# A minibinder against an FMN reductase-like protein

The binder covers a surface of the target, an NADPH-dependent FMN reductase-like domain-containing protein, formed by helices near either end of the chain and their neighbouring loops. Leucines run through this patch, with lysines and acidic residues around them.

Target sequence: MKILGISGSPKKEGFTNLLLNEALDGARAGGAGTDKIILNDLDFKPCQACGGCDETGVCVLSDDMRAVYEKLEHADGFIIASPIYFGTVTAQLKAMIDRCQSLWVKKYILKKGMARPKSRKGIFICVAGKDNREYFESAKKIINIFFVTLDVEYAGELFVCGTNKMTNNSKKLKDALLKSYELGLSLDKI

The 65-residue binder meets this surface with two helices and an acidic tail.

Starting sequence: GKQDEAELLALLRERIDRAIAEGDDYNFKGYQALLFLFLPDSDYYKQVKREFGEPDDDDANVFDN

Folding the sequences together gives this model.
Amino acid sequence: MKILGISGSPKKEGFTNLLLNEALDGARAGGAGTDKIILNDLDFKPCQACGGCDETGVCVLSDDMRAVYEKLEHADGFIIASPIYFGTVTAQLKAMIDRCQSLWVKKYILKKGMARPKSRKGIFICVAGKDNREYFESAKKIINIFFVTLDVEYAGELFVCGTNKMTNNSKKLKDALLKSYELGLSLDKI
Amino acid sequence: GKQDEAELLALLRERIDRAIAEGDDYNFKGYQALLFLFLPDSDYYKQVKREFGEPDDDDANVFDN
Repeated sequence: MKILGISGSPKKEGFTNLLLNEALDGARAGGAGTDKIILNDLDFKPCQACGGCDETGVCVLSDDMRAVYEKLEHADGFIIASPIYFGTVTAQLKAMIDRCQSLWVKKYILKKGMARPKSRKGIFICVAGKDNREYFESAKKIINIFFVTLDVEYAGELFVCGTNKMTNNSKKLKDALLKSYELGLSLDKI
Repeated sequence: GKQDEAELLALLRERIDRAIAEGDDYNFKGYQALLFLFLPDSDYYKQVKREFGEPDDDDANVFDN
């Protein structure tokens, strides 16, 4: 079993990536192999709306998304992590999701789903600086569509708001780290 | 609470010790920053500070995502 973590955060040392790492640790403790993509390290364009995938279900752009598509196809489960930037997931994460247009074409237009015989599950981890949960609904809608396109069941989530004032609350930090670990562990029990 | 801090310390210690053993610089920086922000008076933080120094200013703000 291989669990793929994907981070939209531009801050490698930031709390989003620490929560992702906790969930990946949980998955490993349950016996899964893990892999991780930090999207901000990649050089790729957003979808160009060129129509180049319409007949093949394969994007014609030659950039770092090539390795991403390979990992999306072969993962047995997913952990997606992002901070809230301007009301939803980061630009990096949304750009990767938009590049899945080719997979949408493959699934719905060409009727050639992913080359996978079994269902798979995913979880979503999202953090926000302000103590306001409204933007998680917008972010979750985007992740739901991404998971549906990949034939992924939305199996769990961790939403942590108010992180601008986190240093006053060791219980909140501890609970978030433990919950993230438990979510990752739960993916191995499928 | 005091119990929550003890549990957090045990978690951060394990993660930091592992990051050091594996050479995982980004995990080390992130967990070190949490240790610095939440448990600066712990004996373990004082040990980490002696051996590795304090987090950089940019790294110390893990919640500035």

Structures and binding effects here are all model predictions, and experiments might show something different. Each step modifies the parent, the best design so far.

## Step 1

With lysine in place of Tyr26 and tryptophan in place of Asn65, binding is expected to stay level with the parent. Lys26 still lies against target Lys12, now pairing like charges. Trp65 trades contact with target Pro83 and a hydrogen bond to Tyr85 for packing against Tyr85 and Phe86. Neither substitution is kept.

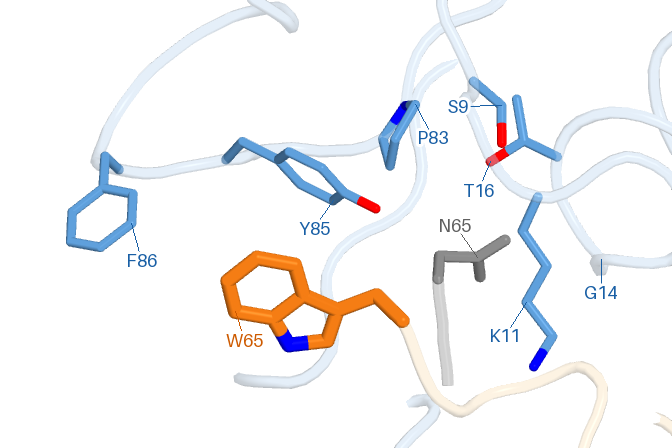
Tryptophan (orange) in place of Asn65 (gray), with target residues including Pro83, Tyr85 and Phe86 in blue. In every panel, a dashed line is a polar contact in that particular model; a bond that most other predictions lack is treated as absent in the text.

## Step 2

It would seem that proline in place of Glu54 and glutamate in place of Asp59 leave predicted affinity higher. Asp59 sits against the like charge of target Glu13, whereas Glu59 and both residues at position 54 make no lasting contact. Relieved repulsion or a stiffer loop could be responsible, and the two cannot be separated. Both substitutions carry forward.

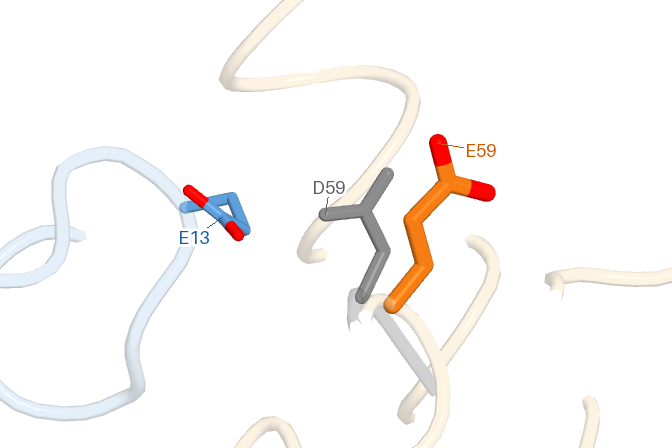
Glutamate in place of Asp59, with target Glu13.

## Step 3

If methionine is put in place of Tyr31, the binder is predicted to bind about equally well. Met31 keeps contact with target Leu18 and rests against Glu22 without the hydrogen bond, suggesting that the hydroxyl is dispensable. The parent stands.

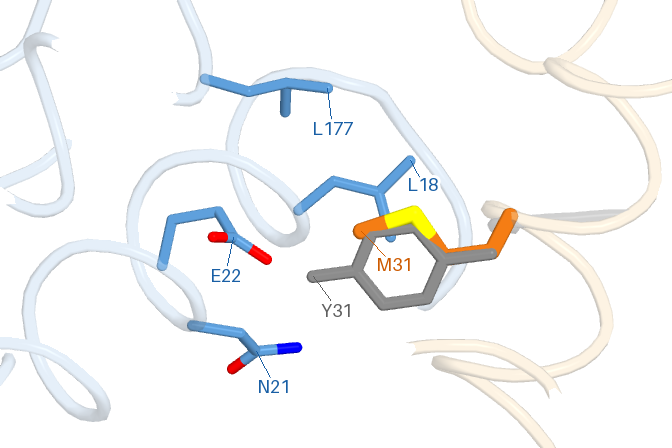
Methionine in place of Tyr31, with target Leu18 and Glu22.

## Step 4

Once tryptophan is in place of Asp58, binding is expected to match the parent's. The backbone hydrogen bond to target Lys11 survives, and the indole adds packing against Lys11 and Glu13, to no evident benefit. Asp58 stays.

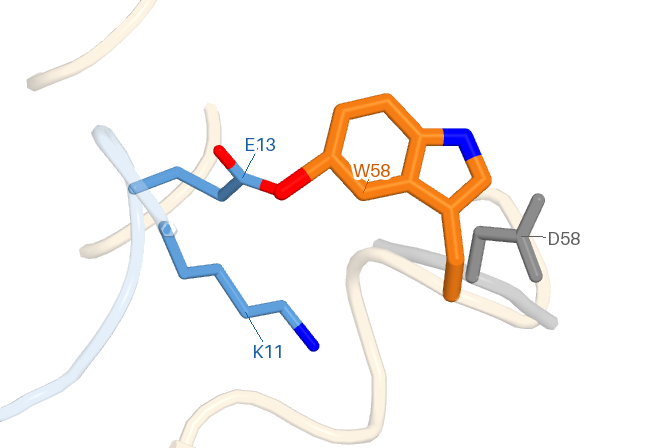
Tryptophan in place of Asp58, with target Lys11 and Glu13.

## Step 5

Valine in place of Phe38 appears to leave predicted affinity far lower. From the second helix, the phenyl ring reaches target Met166, Thr167, Asn169, Ser170 and Leu173, while valine reaches only Thr167 and Leu173. Lost packing with little compensation is the likely cause, and Phe38 stays.

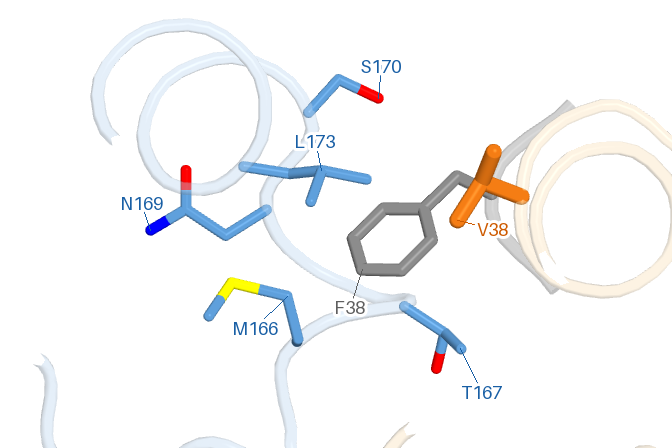
Valine in place of Phe38, with target Met166, Thr167, Asn169, Ser170 and Leu173.

## Step 6

If threonine goes in place of Leu11, the binder is predicted to bind far worse. Leu11, on the first helix, nestles against target Leu177 and Leu178. The variant cannot be placed reliably, but a short polar side chain presumably suits these leucines poorly. Leu11 is retained.

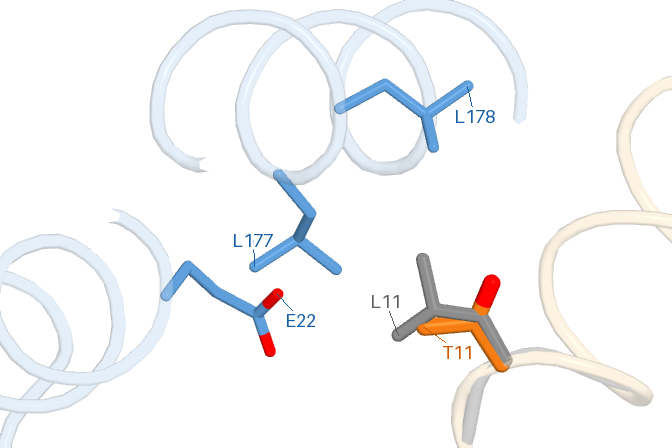
Threonine in place of Leu11, overlaid on the parent's pose, with target Glu22, Leu177 and Leu178.

## Step 7

With glycine in place of Phe38 and tryptophan in place of Asn61, binding is expected to decrease. Gly38 only grazes target Ser170 and Leu173. In the tail, Trp61 exchanges a faint contact with target Lys11 for packing against Gly14 and Phe15, while binder Leu37 gains a backbone hydrogen bond with target Asn168. These gains may partly offset the missing ring, but the parent stands.

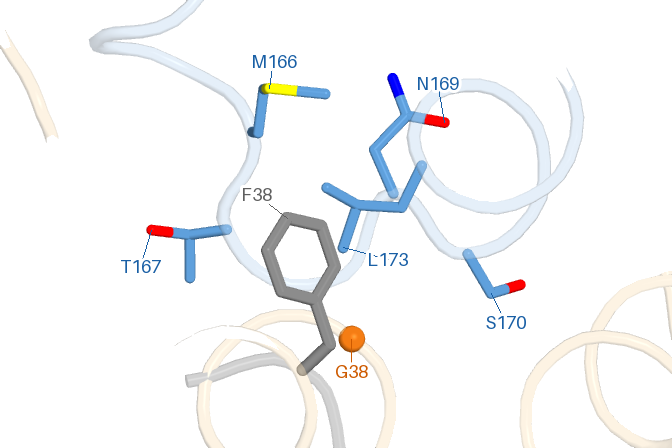
Glycine in place of Phe38, with target Met166, Ser170 and Leu173.

## Step 8

It would seem that aspartate in place of Tyr26 and asparagine in place of Phe38 leave predicted affinity about where it was. Asp26 keeps the contact with target Lys12 and lies near Glu13. Asn38 still touches target Leu173 and hydrogen-bonds to the backbone of Asn168 and Asn169, and binder Leu37 again bonds to target Asn168. Polar contacts may thus replace some of the ring's packing. The pair is not kept.

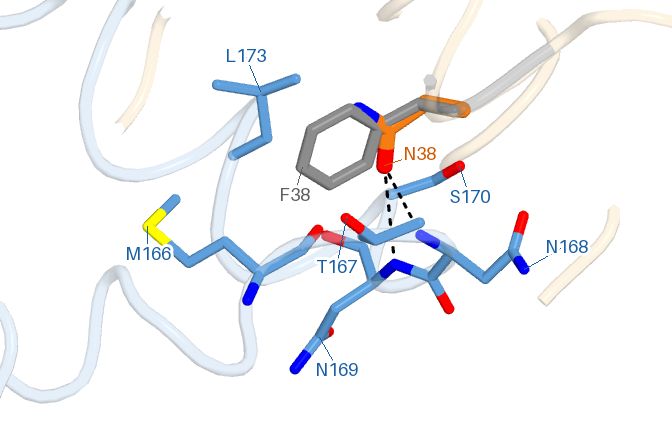
Asparagine in place of Phe38, with target Asn168, Asn169 and Leu173.

## Step 9

Given proline in place of Asp4 and isoleucine in place of Val62, the binder is predicted to bind far worse. Pro4 still touches target Lys171 but loses the salt bridge to Lys174. Ile62 keeps valine's contacts and adds packing against target Phe15, while binder Glu59 approaches the like charge of target Glu13. The lost bridge is a plausible cause, though neither substitution is isolated. Both are dropped.

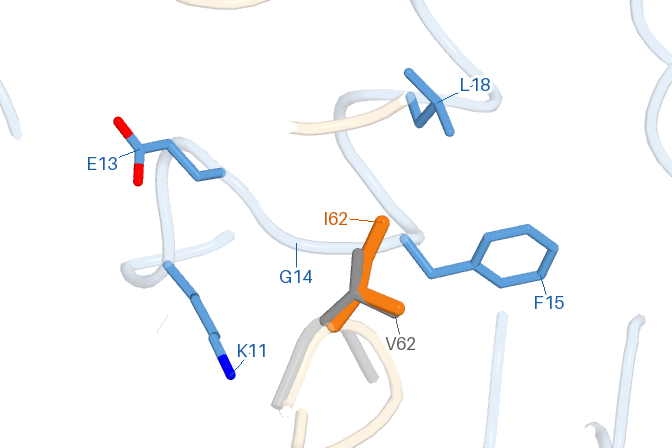
Isoleucine in place of Val62, with target Gly14 and Phe15.

## Step 10

With leucine in place of Asp4 and arginine in place of Phe38, binding is expected to fall sharply. The acid that pairs with target Lys174 and the ring against Leu173 disappear together. No reliable arrangement of the complex emerges, so contacts cannot apportion the loss. The parent stands.

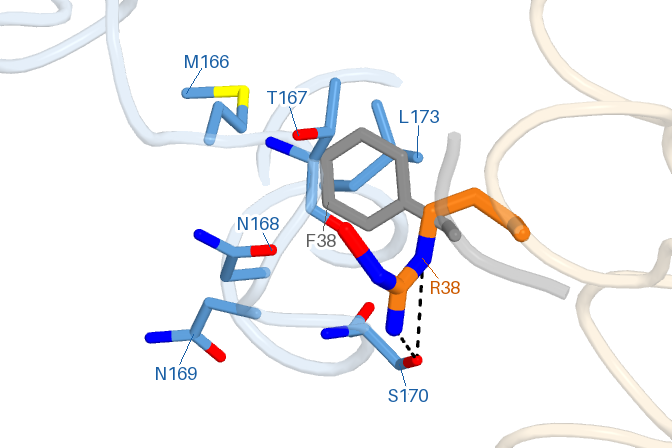
Arginine in place of Phe38, with target Met166, Thr167 and Leu173.

## Step 11

Aspartate in place of Ala60 seems to leave computed affinity unchanged. Neither side chain engages the target steadily. Elsewhere, binder Asn65 gains hydrogen bonds to target Thr163 and Asn164, while binder Leu37 loses its packing against target Thr167. Ala60 stays.

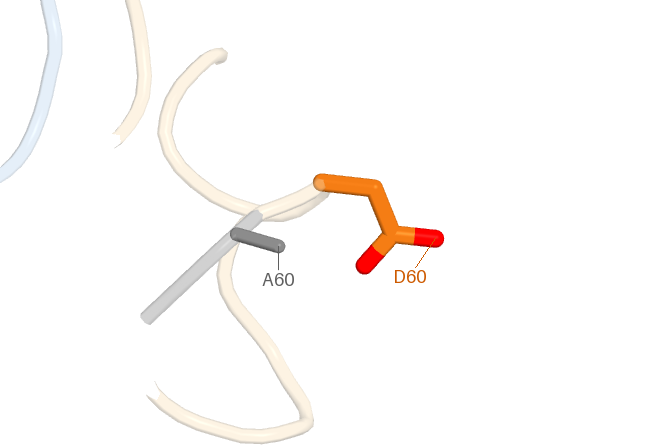
Aspartate in place of Ala60, with no target residue near enough to draw.

## Step 12

If asparagine is put in place of Asp4, the binder is predicted to bind worse. Contact with target Lys171 persists, but the salt bridge to Lys174 becomes a hydrogen bond. The two side chains are so similar in shape that the charge probably matters. Asp4 stays.

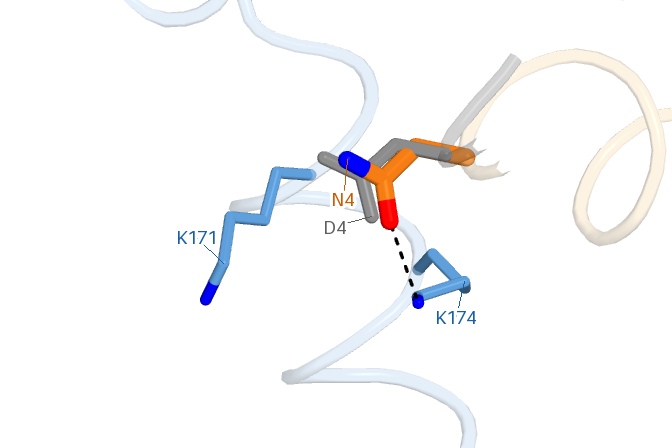
Asparagine in place of Asp4, with target Lys171 and Lys174.

## Step 13

With methionine in place of Leu11 and arginine in place of Gly30, binding is expected to drop steeply. Met11 still meets target Leu177 and Leu178. Where Gly30 only brushes target Glu13 and Leu18, Arg30 forms a salt bridge with Glu13, but binder Asn27, Lys29 and Val62 lose contacts with target Asn21, Glu13 and Gly14, respectively. Arginine's bulk may displace its neighbours, though methionine could also contribute. Neither is kept.

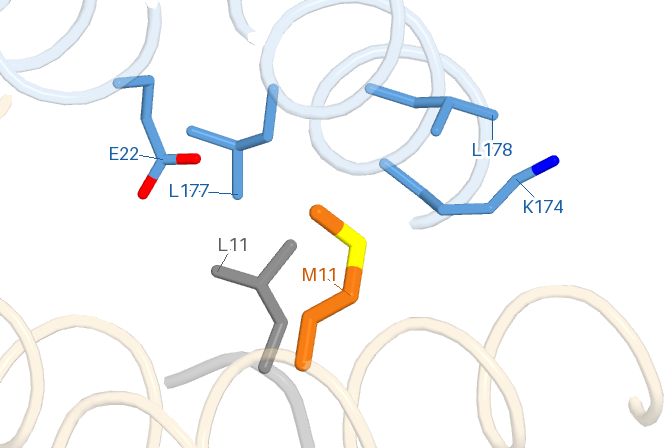
Methionine in place of Leu11, with target Leu177 and Leu178.

## Step 14

It would seem that aspartate in place of Tyr26, now alone, leaves predicted affinity higher. Like tyrosine, Asp26 lies against target Lys12, and its charge may suit that lysine, although no salt bridge appears and target Glu13 is close. Binder Asn65 also gains contacts with target Val127 and Ala128, so the cause need not be local. Asp26 carries forward, and in hindsight it probably masks a cost of Asn38 in step 8.

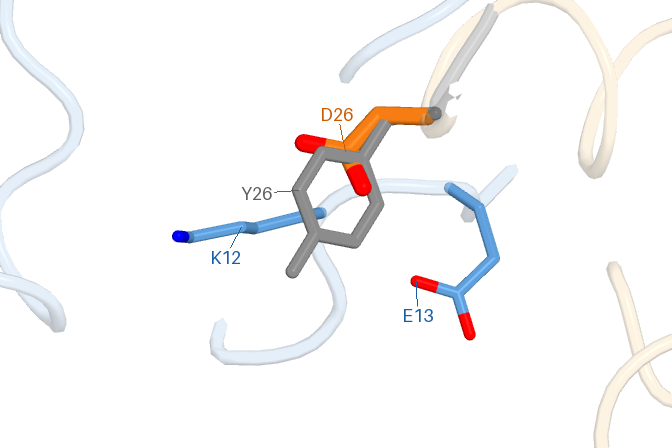
Aspartate in place of Tyr26, with target Lys12 and Glu13.

## Step 15

If histidine goes in place of Asn61, the binder is predicted to bind about as well. Either tail residue only skims target Lys11, and Asn61 stays.

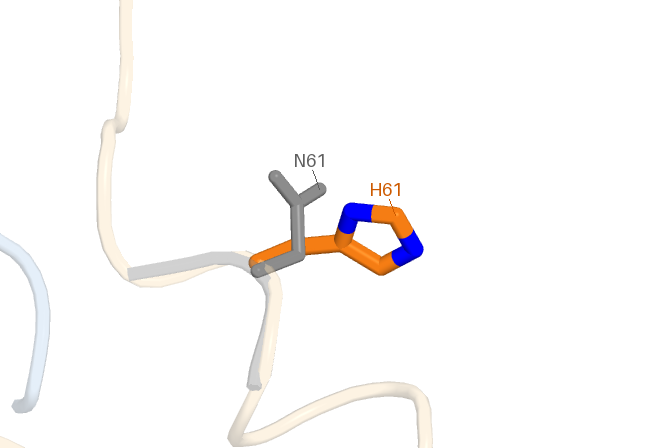
Histidine in place of Asn61, with no target residue near enough to draw.

## Step 16

Once glutamate is in place of Ala6, binding is expected to stay level. This first-helix position has no persistent target contact before or after, and the parent stands.

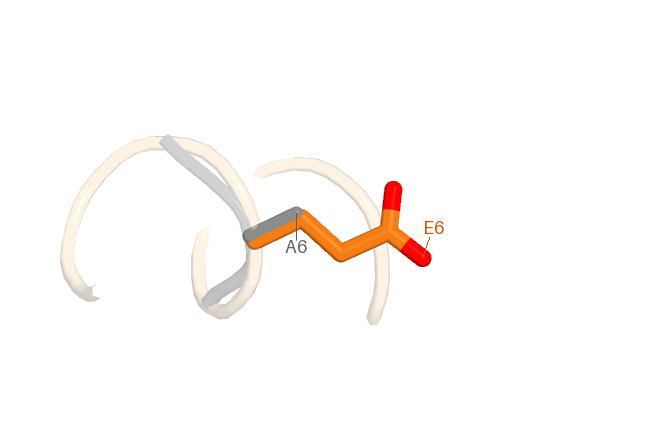
Glutamate in place of Ala6, with no target residue near enough to draw.

## Step 17

Glutamine in place of Leu37 and asparagine in place of Phe38 appear to leave predicted affinity far lower. Position 37 remains marginal against target Thr167. Asn38 retains only target Leu173, without the hydrogen bonds of step 8, and binder Asp58 and Val62 lose their backbone bonds to target Lys11 and Phe15. The missing ring seems poorly compensated here, though glutamine may share responsibility. Both substitutions are dropped.

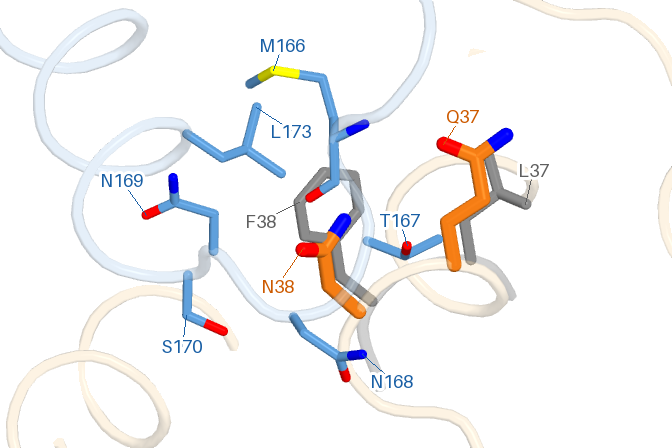
Glutamine in place of Leu37 and asparagine in place of Phe38, with target Thr167, Asn168 and Leu173.

## Step 18

If threonine is put in place of Phe38, the binder is predicted to bind far worse. Of the ring's partners, only target Thr167 remains. Like valine, threonine is probably too short for this site, and its branched side chain is ill suited to a helix. Phe38 stays.

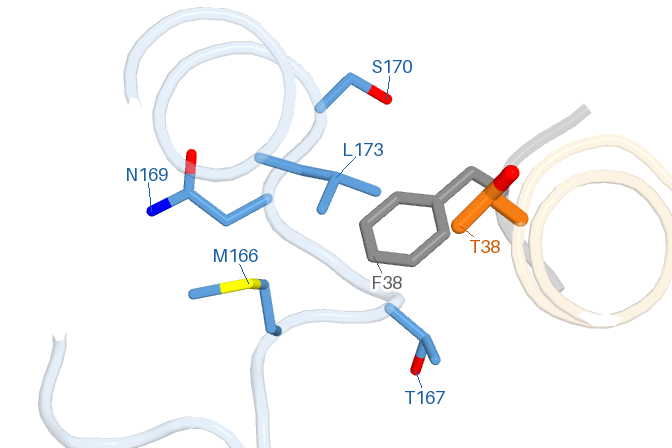
Threonine in place of Phe38, with target Met166, Thr167 and Leu173.

## What the predictions favor

The best design comes from step 14. It carries Asp26, Pro54 and Glu59, and is predicted to bind far better than the start.

Final sequence: GKQDEAELLALLRERIDRAIAEGDDDNFKGYQALLFLFLPDSDYYKQVKREFGPPDDDEANVFDN

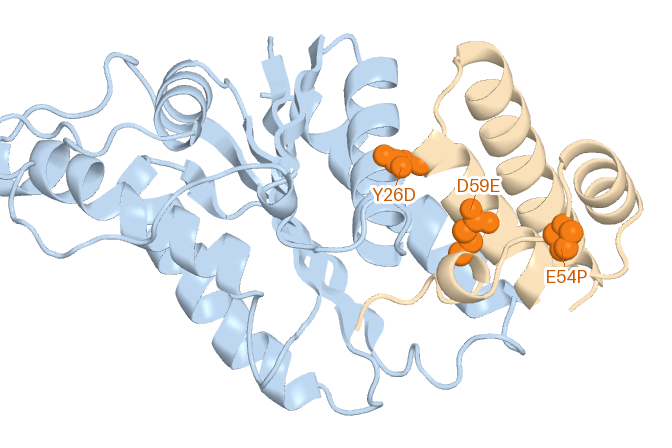
The final complex, with the target pale blue, the binder pale orange and side chains that differ from the start as orange spheres.

The predictions favor hydrophobic anchors on both binder helices: leucine at 11 against target Leu177 and Leu178, and phenylalanine at 38 against the target segment from Met166 to Leu173. They also favor an acid at binder position 4 for target Lys174, aspartate over tyrosine at 26 beside target Lys12, and the binder's Pro54 and Glu59 together, which move an acid away from target Glu13. Binder Arg15 and Arg18 form salt bridges with the target's acidic helix, and Asp64 hydrogen-bonds to target Ser9 and Thr16, though no step tests these three.

Binder positions 6, 31, 58, 60 and 61 tolerate the substitutions tried, without predicted gain. The clearest things to avoid are short branched side chains at 11 or 38 and loss of the charge at 4. Bulk at 30 is also suspect, although it is only tried alongside another substitution.